The target is a DUF2147 domain-containing protein from Cyclobacterium, possibly a single domain of it: MNLRQTQWLTKTVTLFFVSILTAFSFRAHAQIEGQWKDTEKGITIFIYEQEGKYFGRLISSEDAEQNKQIQENGKIVLLRDFEKKSDTKFCCGTIFQPKAKRTLDATLYLEDDKTLKINASYGFFSGTKYWKRL

The starting binder is a nanobody, numbered sequentially rather than by an antibody scheme: QVQLVESGGGLVQPGGSLRLSCAASGFTFSKYDMYWVRQAPGKGPEWLSHMNPSGTTAKYTDSVKGRFTISRDNAKNTLYLQMNSLKPDDTAVYYCVAGNIFDPDGFYWGQGTQVTVSS

Predicted starting complex, target first:
């Protein structure tokens, strides 16, 4: 094998690896875990995985009295038992509403790396809300 | 302060048509899910139709699907129900309902408008 053949093979392999690396970069997806803000309620929720399911804990509020209650009461879990169906869809879970003492059925969608879409229902009633990643 | 006022009810023959209107005030109409509900004498409420805030998605119960059409005009703060092929079983008080499922305070109801379908 002469020196030109090894140089051509090396250049071809190098170009192939660069193409693969750029493809991996374009396929990177945001994870649902982390801190999310409900800007309408002024609350922050921490989403985490536990035992193959996804949960969301209320961690802070812009309302000082509610924030005090959050720190005193500890681990209020608002999002419960979500199942990952794809990189962007988490279904079959629930949202707990502490004040109303009721539970909504819900599905979560990662619309992009900074936007979480929440579809919820309770009987005939339904609605959609968006949270922003912090 | 929140008001929902239904109109357009009345007496109509079987097979006829009516168009109900619901004028909304005291809240940001375009941010609310809207519903039509009816209640016949001696029966519980029956949820008929739902429309999302932007007016792009509508849902119907089976008993009215294909005969009733929900619509909204967010510029006029008004919800509509076009009712065609009316039957005696459609006789009820019809209510306009506004809601936000994420709001623990619940839903707002109008006073209702009577629809009577008889010969």
């Amino acid at each position: 094998m002469n020196l030109r053949q090894t140089q051509w093979l090396t250049k071809t392999v190098t170009l192939f690896f660069v193409s693969i690396l750029t493809a991996f970069s374009f396929r990177a997806h945001a994870q649902i875990e982390g801190q999310w803000k409900d800007t309408e309620k002024g609350i922050t929720i921490f989403i985490y995985e536990q035992e193959g399911k996804y949960f969301g804990r209320l961690i802070s509020s812009e309302d000082a009295e509610q924030n005090k209650q959050i720190q005193e009461n500890g681990k209020i879990v608002l999002l419960r038992d979500f199942e990952k169906k794809s990189d962007t869809k988490f279904c079959c879970g629930t949202i707990f509403q502490p004040k109303a003492k009721r539970t909504l059925d819900a599905t979560l969608y990662l619309e992009d790396d900074k936007t979480l879409k929440i579809n919820a229902s309770y009987g005939f009633f339904s609605g959609t809300k968006y949270w922003k990643r912090l | 302060q929140v008001q929902l006022v239904e109109s357009g009810g009345g007496l109509v023959q079987p097979g006829g048509s009516l168009r109900l209107s619901c004028a909304a005030s005291g809240f940001t109409f375009s941010k609310y899910d809207m519903y039509w509900v009816r209640q016949a004498p001696g029966k519980g409420p029956e949820w008929l139709s739902h429309m999302n805030p932007s007016g792009t998605t509508a849902k119907y119960t089976d008993s009215v699907k294909g005969r009733f059409t929900i619509s909204r005009d967010n510029a006029k703060n008004t919800l509509y129900l076009q009712m065609n092929s009316l039957k005696p079983d459609d006789t009820a008080v019809y209510y306009c309902v506004a809601g936000n499922i994420f709001d623990p305070d619940g839903f707002y109801w109008g006073q209702g408008t009577q629809v009577t379908v008889s010969s």

The site consists mainly of target strands carrying Gln97, Arg102, Leu104 and much of the stretch from Ile118 to Lys129, which includes the aromatic pair Phe124 and Phe125. All structures and binding outcomes here are computed, and none has been measured. Every mutation is made in the binder, and each mutant is built from and compared with the best design so far.

Binder Asp33 in CDR1 grazes the target's Ser126 and Gly127. In CDR3, Phe107 rests on target Phe125, while Ile101 lies against target Leu104, Ser121, Tyr122, Phe125 and Ser126, its backbone hydrogen-bonded to target Gln97 and Arg102. Will Asp33Arg, Ile101Val and Phe107Val let the binder engage the target more strongly?

Yes, more strongly by prediction, and all three are carried forward. Arg33 hydrogen-bonds to target Ser126, Val101 keeps the isoleucine's contacts and adds target Ala120, and Val107 still meets target Phe125. The binder's Val37 and Val97 now reach the aromatic pair, although its Trp47 loses target Phe125. Smaller side chains may allow closer seating, but no single mutation can be credited.

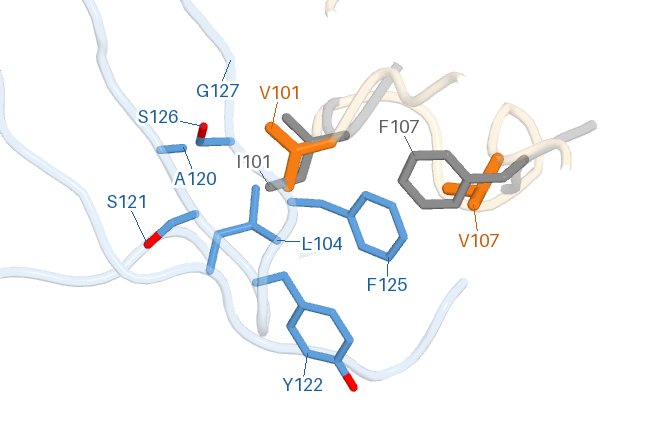
Ile101Val and Phe107Val near target Leu104, Tyr122 and Phe125, with old side chains gray, new ones orange and target residues blue. Here and below, any dashes link polar atoms that lie close in one sampled model; the text follows the consensus of the predictions, so the two can differ.

Binder Tyr35 in CDR1 lies against the target's aromatic pair and hydrogen-bonds to the backbone of target Ser126. Would Tyr35Phe hurt how the binder sticks?

Yes, it is predicted to hurt badly, and the binder can no longer be placed reliably. Phenylalanine keeps the ring and lacks only the hydroxyl, suggesting that this hydrogen bond helps anchor the complex.

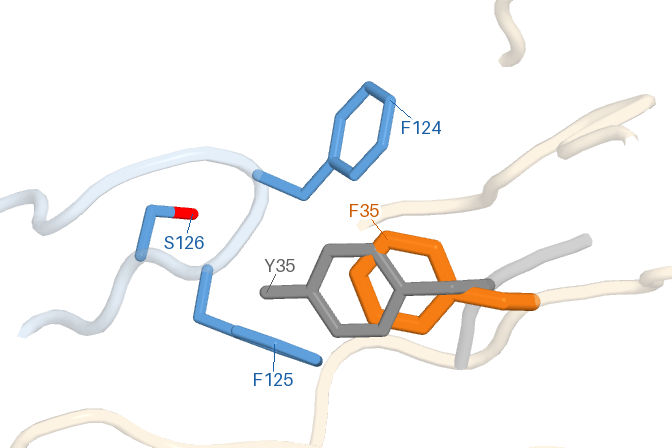
Tyr35Phe beside target Phe124, Phe125 and Ser126.

Next to binder Val101, Phe102 nestles among the target's Leu104, Ile118, Ala120, Gly127, Thr128 and Lys129, and Asp103 skims target Gln97 and Arg102. Is the combined effect of Val101Leu, Phe102Tyr and Asp103Gly on affinity enhancing, neutral or detrimental?

Strongly detrimental, by prediction. No dependable complex emerges, so the cause is uncertain. Altering two closely surrounded side chains while adding a flexible glycine may unsettle CDR3.

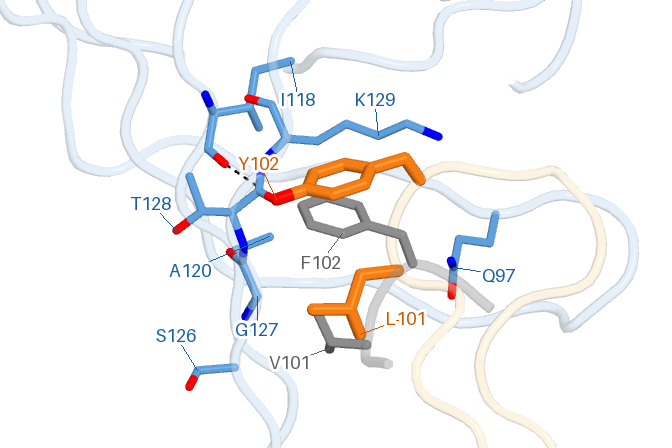
Phe102Tyr and Val101Leu near target Gln97, Ile118, Ala120 and Gly127.

Binder His50 in CDR2 now only brushes the target's Ser126. True or false: His50Asp changes binding very little.

False; predicted binding improves, and this mutant becomes the best design so far. Asp50 just grazes target Phe124, and binder Arg33 loses its packing against target Ser126. These contacts do not explain the gain.

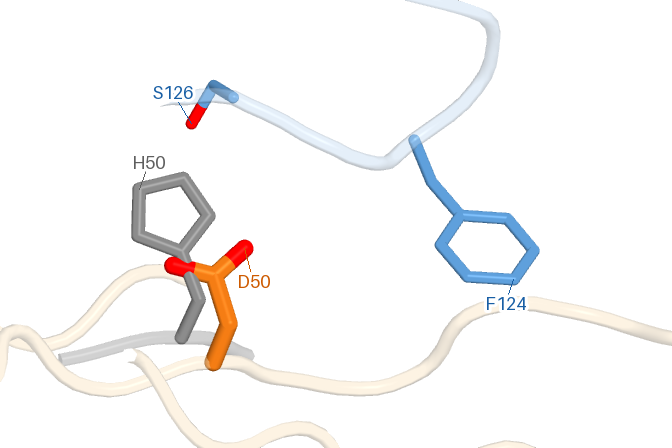
His50Asp near target Phe124 and Ser126.

Binder Tyr35 and Val107 both touch the target's Phe125, and binder Phe102 occupies the pocket by target Ile118 and Ala120. Will Tyr35Asp, Phe102Gln and Val107Arg strengthen engagement?

No, the mutant is expected to bind far less strongly, and its placement is unresolved. Three side chains that supplied nonpolar surface become polar or charged. Burying such groups is probably costly, though their separate effects are unknown.

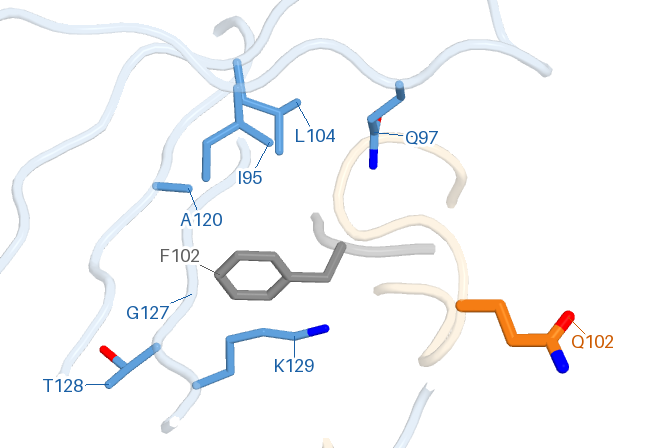
Phe102Gln, laid onto the earlier design's pose, near target Gln97, Leu104, Ala120 and Lys129.

Binder Val101 sits against the target's Leu104 and Tyr122, binder Phe102 against target Ile118, and binder Val107 against target Phe125. Would Val101Phe, Phe102Leu and Val107Ile hurt binding?

Yes, the predicted harm is large, with no trustworthy binding arrangement. All three positions stay hydrophobic, so shape probably matters too: a ring may crowd position 101, and leucine may fill position 102 poorly.

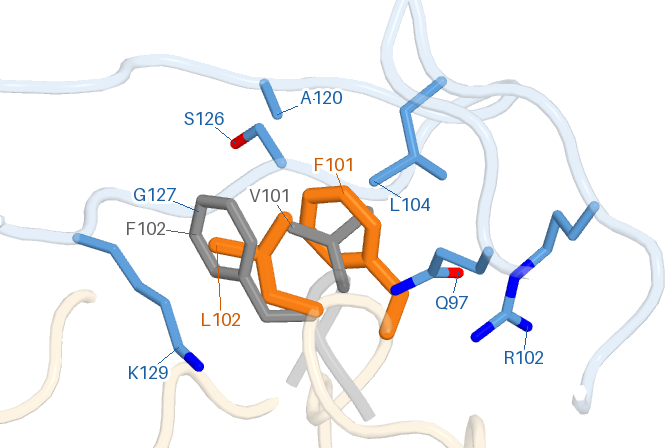
Val101Phe and Phe102Leu near target Arg102, Leu104, Ala120 and Gly127.

Binder Phe102 contacts the target's Ile118, Ala120 and Gly127 through Lys129, and its backbone hydrogen-bonds to target Lys41 and Gln97. How would you classify Phe102Ile alone: enhancing, neutral or detrimental?

Detrimental, with a large predicted loss. Ile102 touches the same pocket residues but loses the bond to target Lys41. Binder Tyr35, Val101 and Pro104 each give up a contact, while binder Trp109 gains target Phe125. A flat ring probably seats the loop better than a branched side chain does.

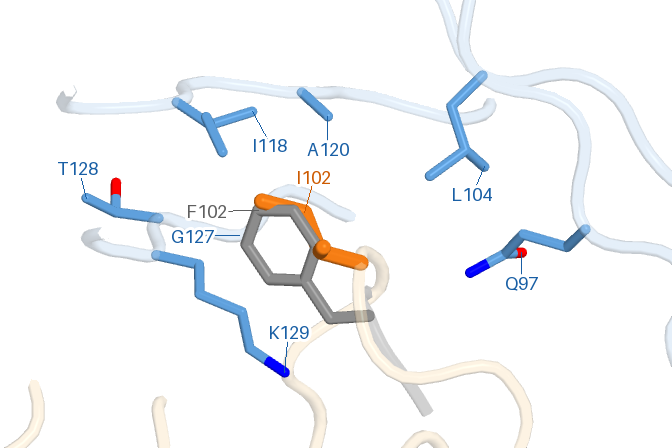
Phe102Ile among target Leu104, Ile118, Ala120 and Gly127 through Lys129.

Binder Val107 leans on the target's Phe125. True or false: Val107Ile changes binding very little.

True; predicted binding is about the same, and valine stays. Ile107 meets the same target ring, so there seems to be room for an extra carbon but no reward for it.

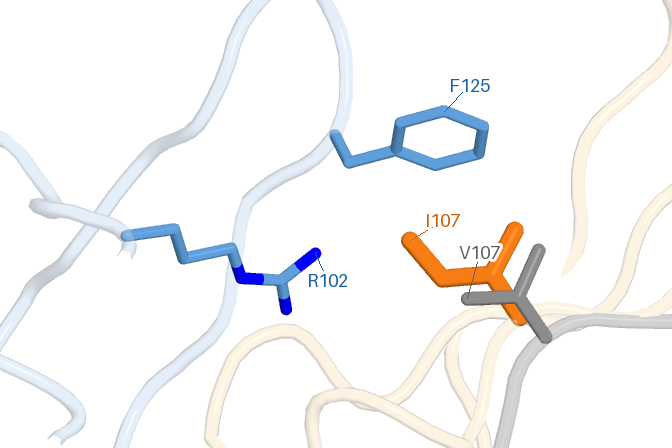
Val107Ile near target Arg102 and Phe125.

Binder Val97, at the base of CDR3, also touches the target's Phe125. Will Val97Phe make the binder engage more strongly?

No, far less strongly in the model. Phe97 reaches both target Phe124 and Phe125, but binder Trp109 loses target Phe124. The added ring may take up space that the aromatic pair needs, so touching more residues need not mean fitting better.

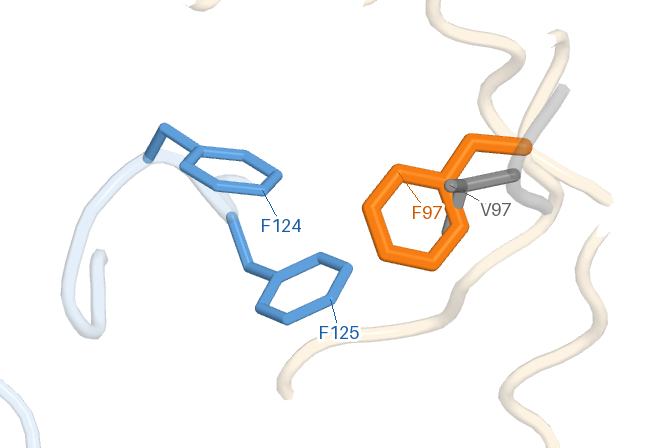
Val97Phe beside target Phe124 and Phe125.

Binder Arg33 lightly touches the target's Ser126, binder Asp50 grazes target Phe124, and Gly106 in CDR3 has no consistent partner on the target. Would Arg33Asp, Asp50His and Gly106Ser hurt how the binder sticks?

Yes, they are predicted to hurt greatly. His50 hydrogen-bonds to target Ser126, Asp33 skims the same strand, and Ser106 makes no lasting contact. Binder Val37, Val97 and Trp109 lose touch with the aromatic pair, although binder Trp47 regains target Phe125. Restoring the two starting residues may shift the binder's seating, but the mutations are not separated here.

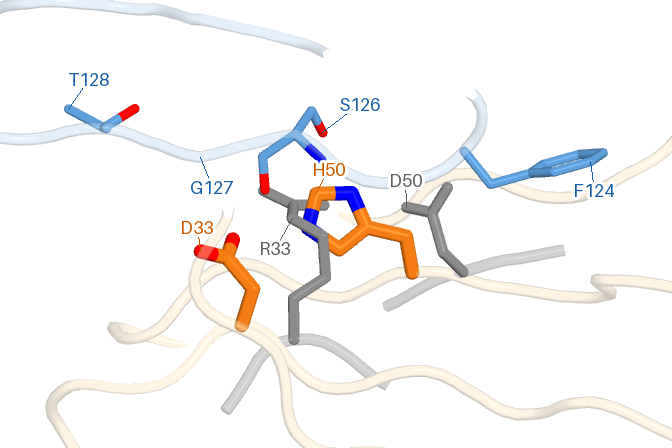
Arg33Asp and Asp50His near target Phe124, Ser126, Gly127 and Thr128.

Binder Tyr35, Val97 and Val101 all contact the target's Phe125. Are Tyr35Leu, Val97Pro and Val101Tyr together enhancing, neutral or detrimental?

Heavily detrimental, as modelled, and no convincing complex forms. Losing the hydroxyl at position 35 could be enough, given Tyr35Phe. Proline may also distort the base of CDR3, and tyrosine may overfill position 101.

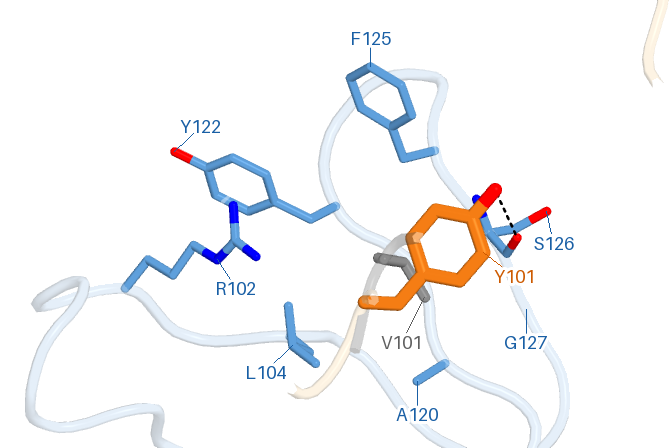
Val101Tyr near target Leu104, Ala120, Tyr122 and Phe125.

Binder Arg33 brushes the target's Ser126, and binder Val101 is surrounded by target residues including Leu104, Ala120 and Tyr122. True or false: Arg33Asp with Val101Ile changes binding very little.

False; predicted binding deteriorates sharply. Ile101 keeps all the valine's contacts, and Asp33 skims target Ser126 and Gly127. Binder Tyr35 loses target Phe124, while binder Lys59 gains a hydrogen bond to target Ser126. Aspartate at 33 is a suspect because the earlier reversion also included it, but the isoleucine may contribute.

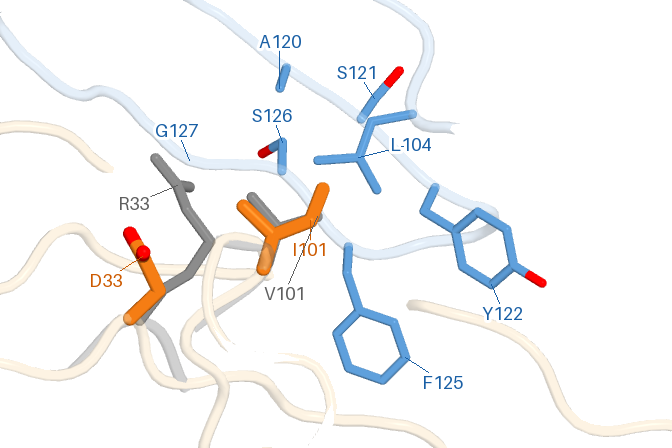
Val101Ile and Arg33Asp near target Leu104, Tyr122, Ser126 and Gly127.

The ring of binder Phe102 lies between the target's Ile118, Ala120 and Gly127 through Lys129. Will Phe102Tyr alone strengthen engagement?

No, predicted binding is weaker, though the loss is smaller than with isoleucine. Tyr102 hydrogen-bonds to the target backbone at Ile118, Ala120 and Gly127, but loses its packing against target Ile118 and its bond to target Lys41. The new bonds may not repay the cost of burying a hydroxyl.

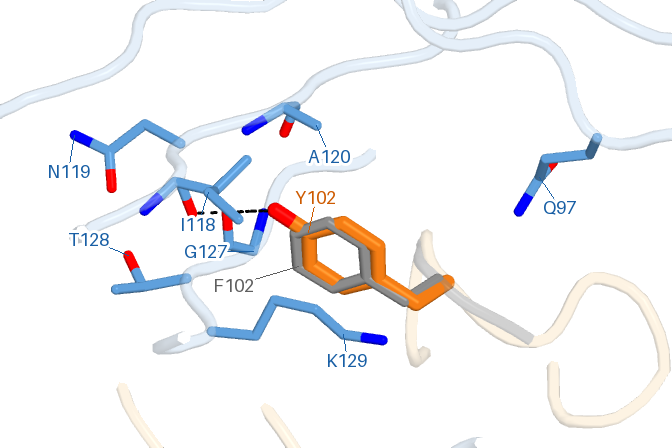
Phe102Tyr near target Ile118, Asn119, Ala120 and Gly127.

Binder Arg33 makes only glancing contact with the target's Ser126. Would Arg33Ser hurt binding?

Yes, it is predicted to hurt. Ser33 grazes the same target residue, and binder Phe102 picks up target Leu104, so the contacts offer little explanation. Arginine's reach or charge may help, perhaps by balancing the binder's own Asp50.

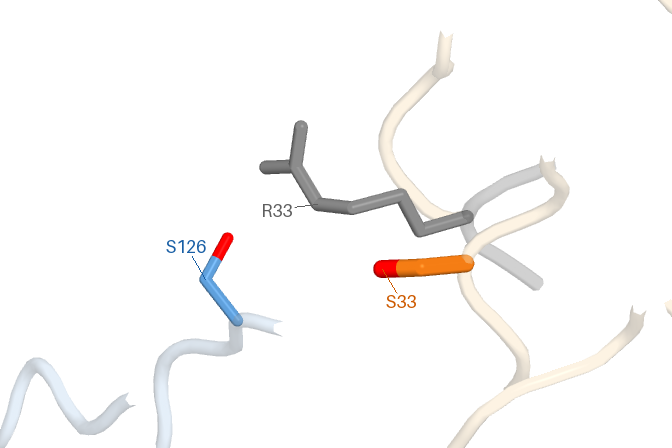
Arg33Ser beside target Ser126.

Binder Tyr35 holds the target's aromatic pair and Ser126 backbone, while Gly99 in CDR3 just meets target Phe125. Classify Tyr35Lys with Gly99Asp: enhancing, neutral or detrimental?

Severely detrimental, by prediction, and the binder's position becomes uncertain. The mutations remove the tyrosine and put charges beside nonpolar target rings, either of which could account for the loss.

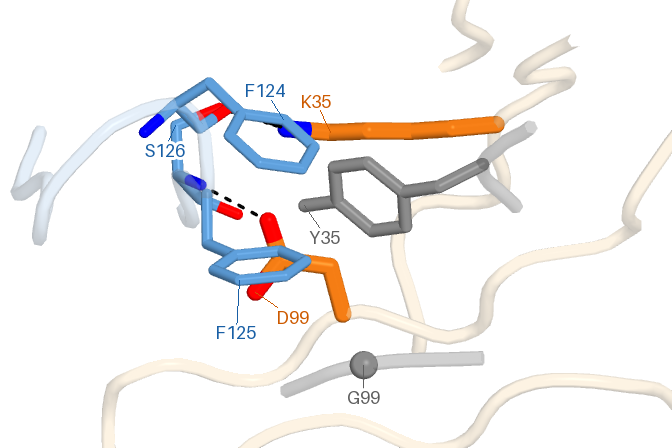
Tyr35Lys and Gly99Asp near target Phe124, Phe125 and Ser126.

Neither binder Thr57 in CDR2 nor Gly106 in CDR3 stays in contact with the target. True or false: Thr57Ser with Gly106Ser changes binding very little.

False; predicted binding improves, and both mutations are kept. Neither serine holds on to the target, but binder Lys59 gains a hydrogen bond to target Ser126. The benefit may come indirectly through loop shape, and cannot be assigned to either serine. It does suggest that Gly106Ser was not the main problem when combined with Arg33Asp and Asp50His.

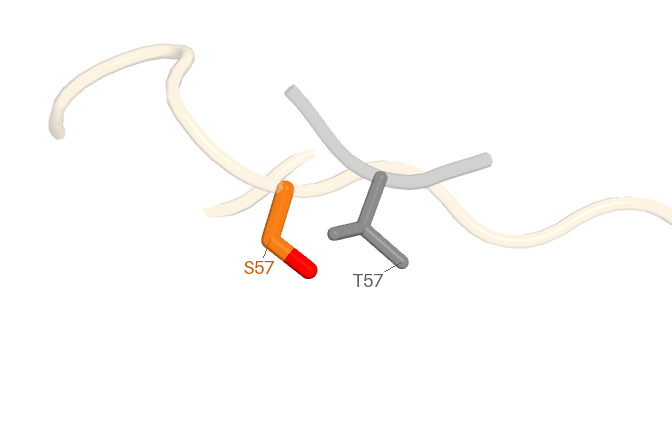
Thr57Ser, with no target residue close enough to be drawn.

Binder Arg33 now hydrogen-bonds to the backbone of the target's Ser126, and binder Val107 still rests on target Phe125. Will Arg33Asp and Val107Thr let the binder engage more strongly?

No, much less strongly, by prediction. Asp33 loses the hydrogen bond and only skims target Ser126 and Gly127. Thr107 keeps its contact but brings a hydroxyl to a nonpolar spot. Either could contribute, although every mutant that restores Asp33 fares much worse.

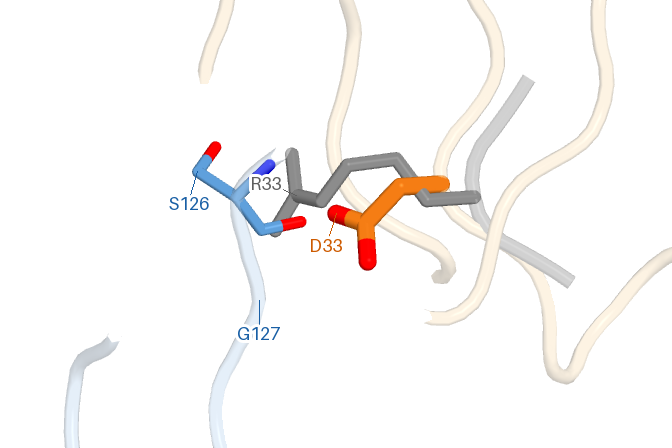
Arg33Asp near target Ser126 and Gly127.

The best design overall carries Asp33Arg, His50Asp, Thr57Ser, Ile101Val, Gly106Ser and Phe107Val. Its modelled interface is confident, and it is predicted to bind far better than the starting nanobody.

Its sequence is: QVQLVESGGGLVQPGGSLRLSCAASGFTFSKYRMYWVRQAPGKGPEWLSDMNPSGTSAKYTDSVKGRFTISRDNAKNTLYLQMNSLKPDDTAVYYCVAGNVFDPDSVYWGQGTQVTVSS

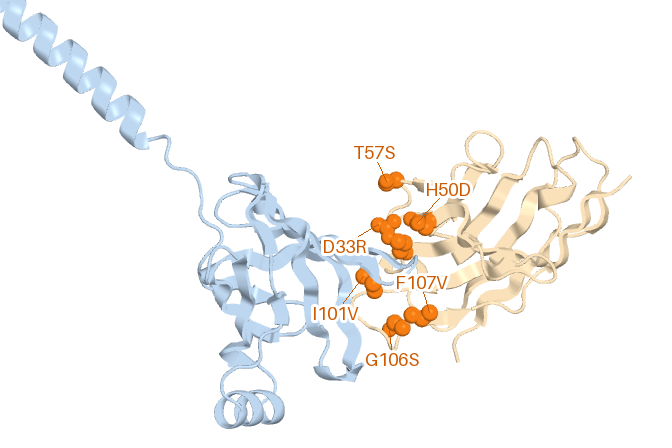
The final complex, with the target pale blue, the binder pale orange and side chains that differ from the start as orange spheres.

The predictions favor a binder that surrounds the target's Phe124 and Phe125 with well-fitted nonpolar side chains. Binder Tyr35 is central, supplying both a ring and a hydroxyl for the target's Ser126 backbone. Binder Val37, Trp47 and Trp109 meet target Phe124, while compact Val97 and Val107 meet target Phe125, with isoleucine tolerated at 107.

In CDR3, they favor phenylalanine at 102 for the pocket by target Ile118 and Ala120. Valine suits 101, where the backbone bonds to target Gln97 and Arg102, though no substitution there is tested alone. At the polar edge, the favored binder has Arg33 and Lys59 hydrogen-bonding to target Ser126, and it also carries Asp50, Ser57 and Ser106, whose roles are less clear.

The predictions argue against removing the Tyr35 hydroxyl, putting a ring at 97, or replacing Phe102 or Arg33. Less certainly, since the evidence comes from combined mutations, they also disfavor bulk at 101 and charges against the target's aromatic pair.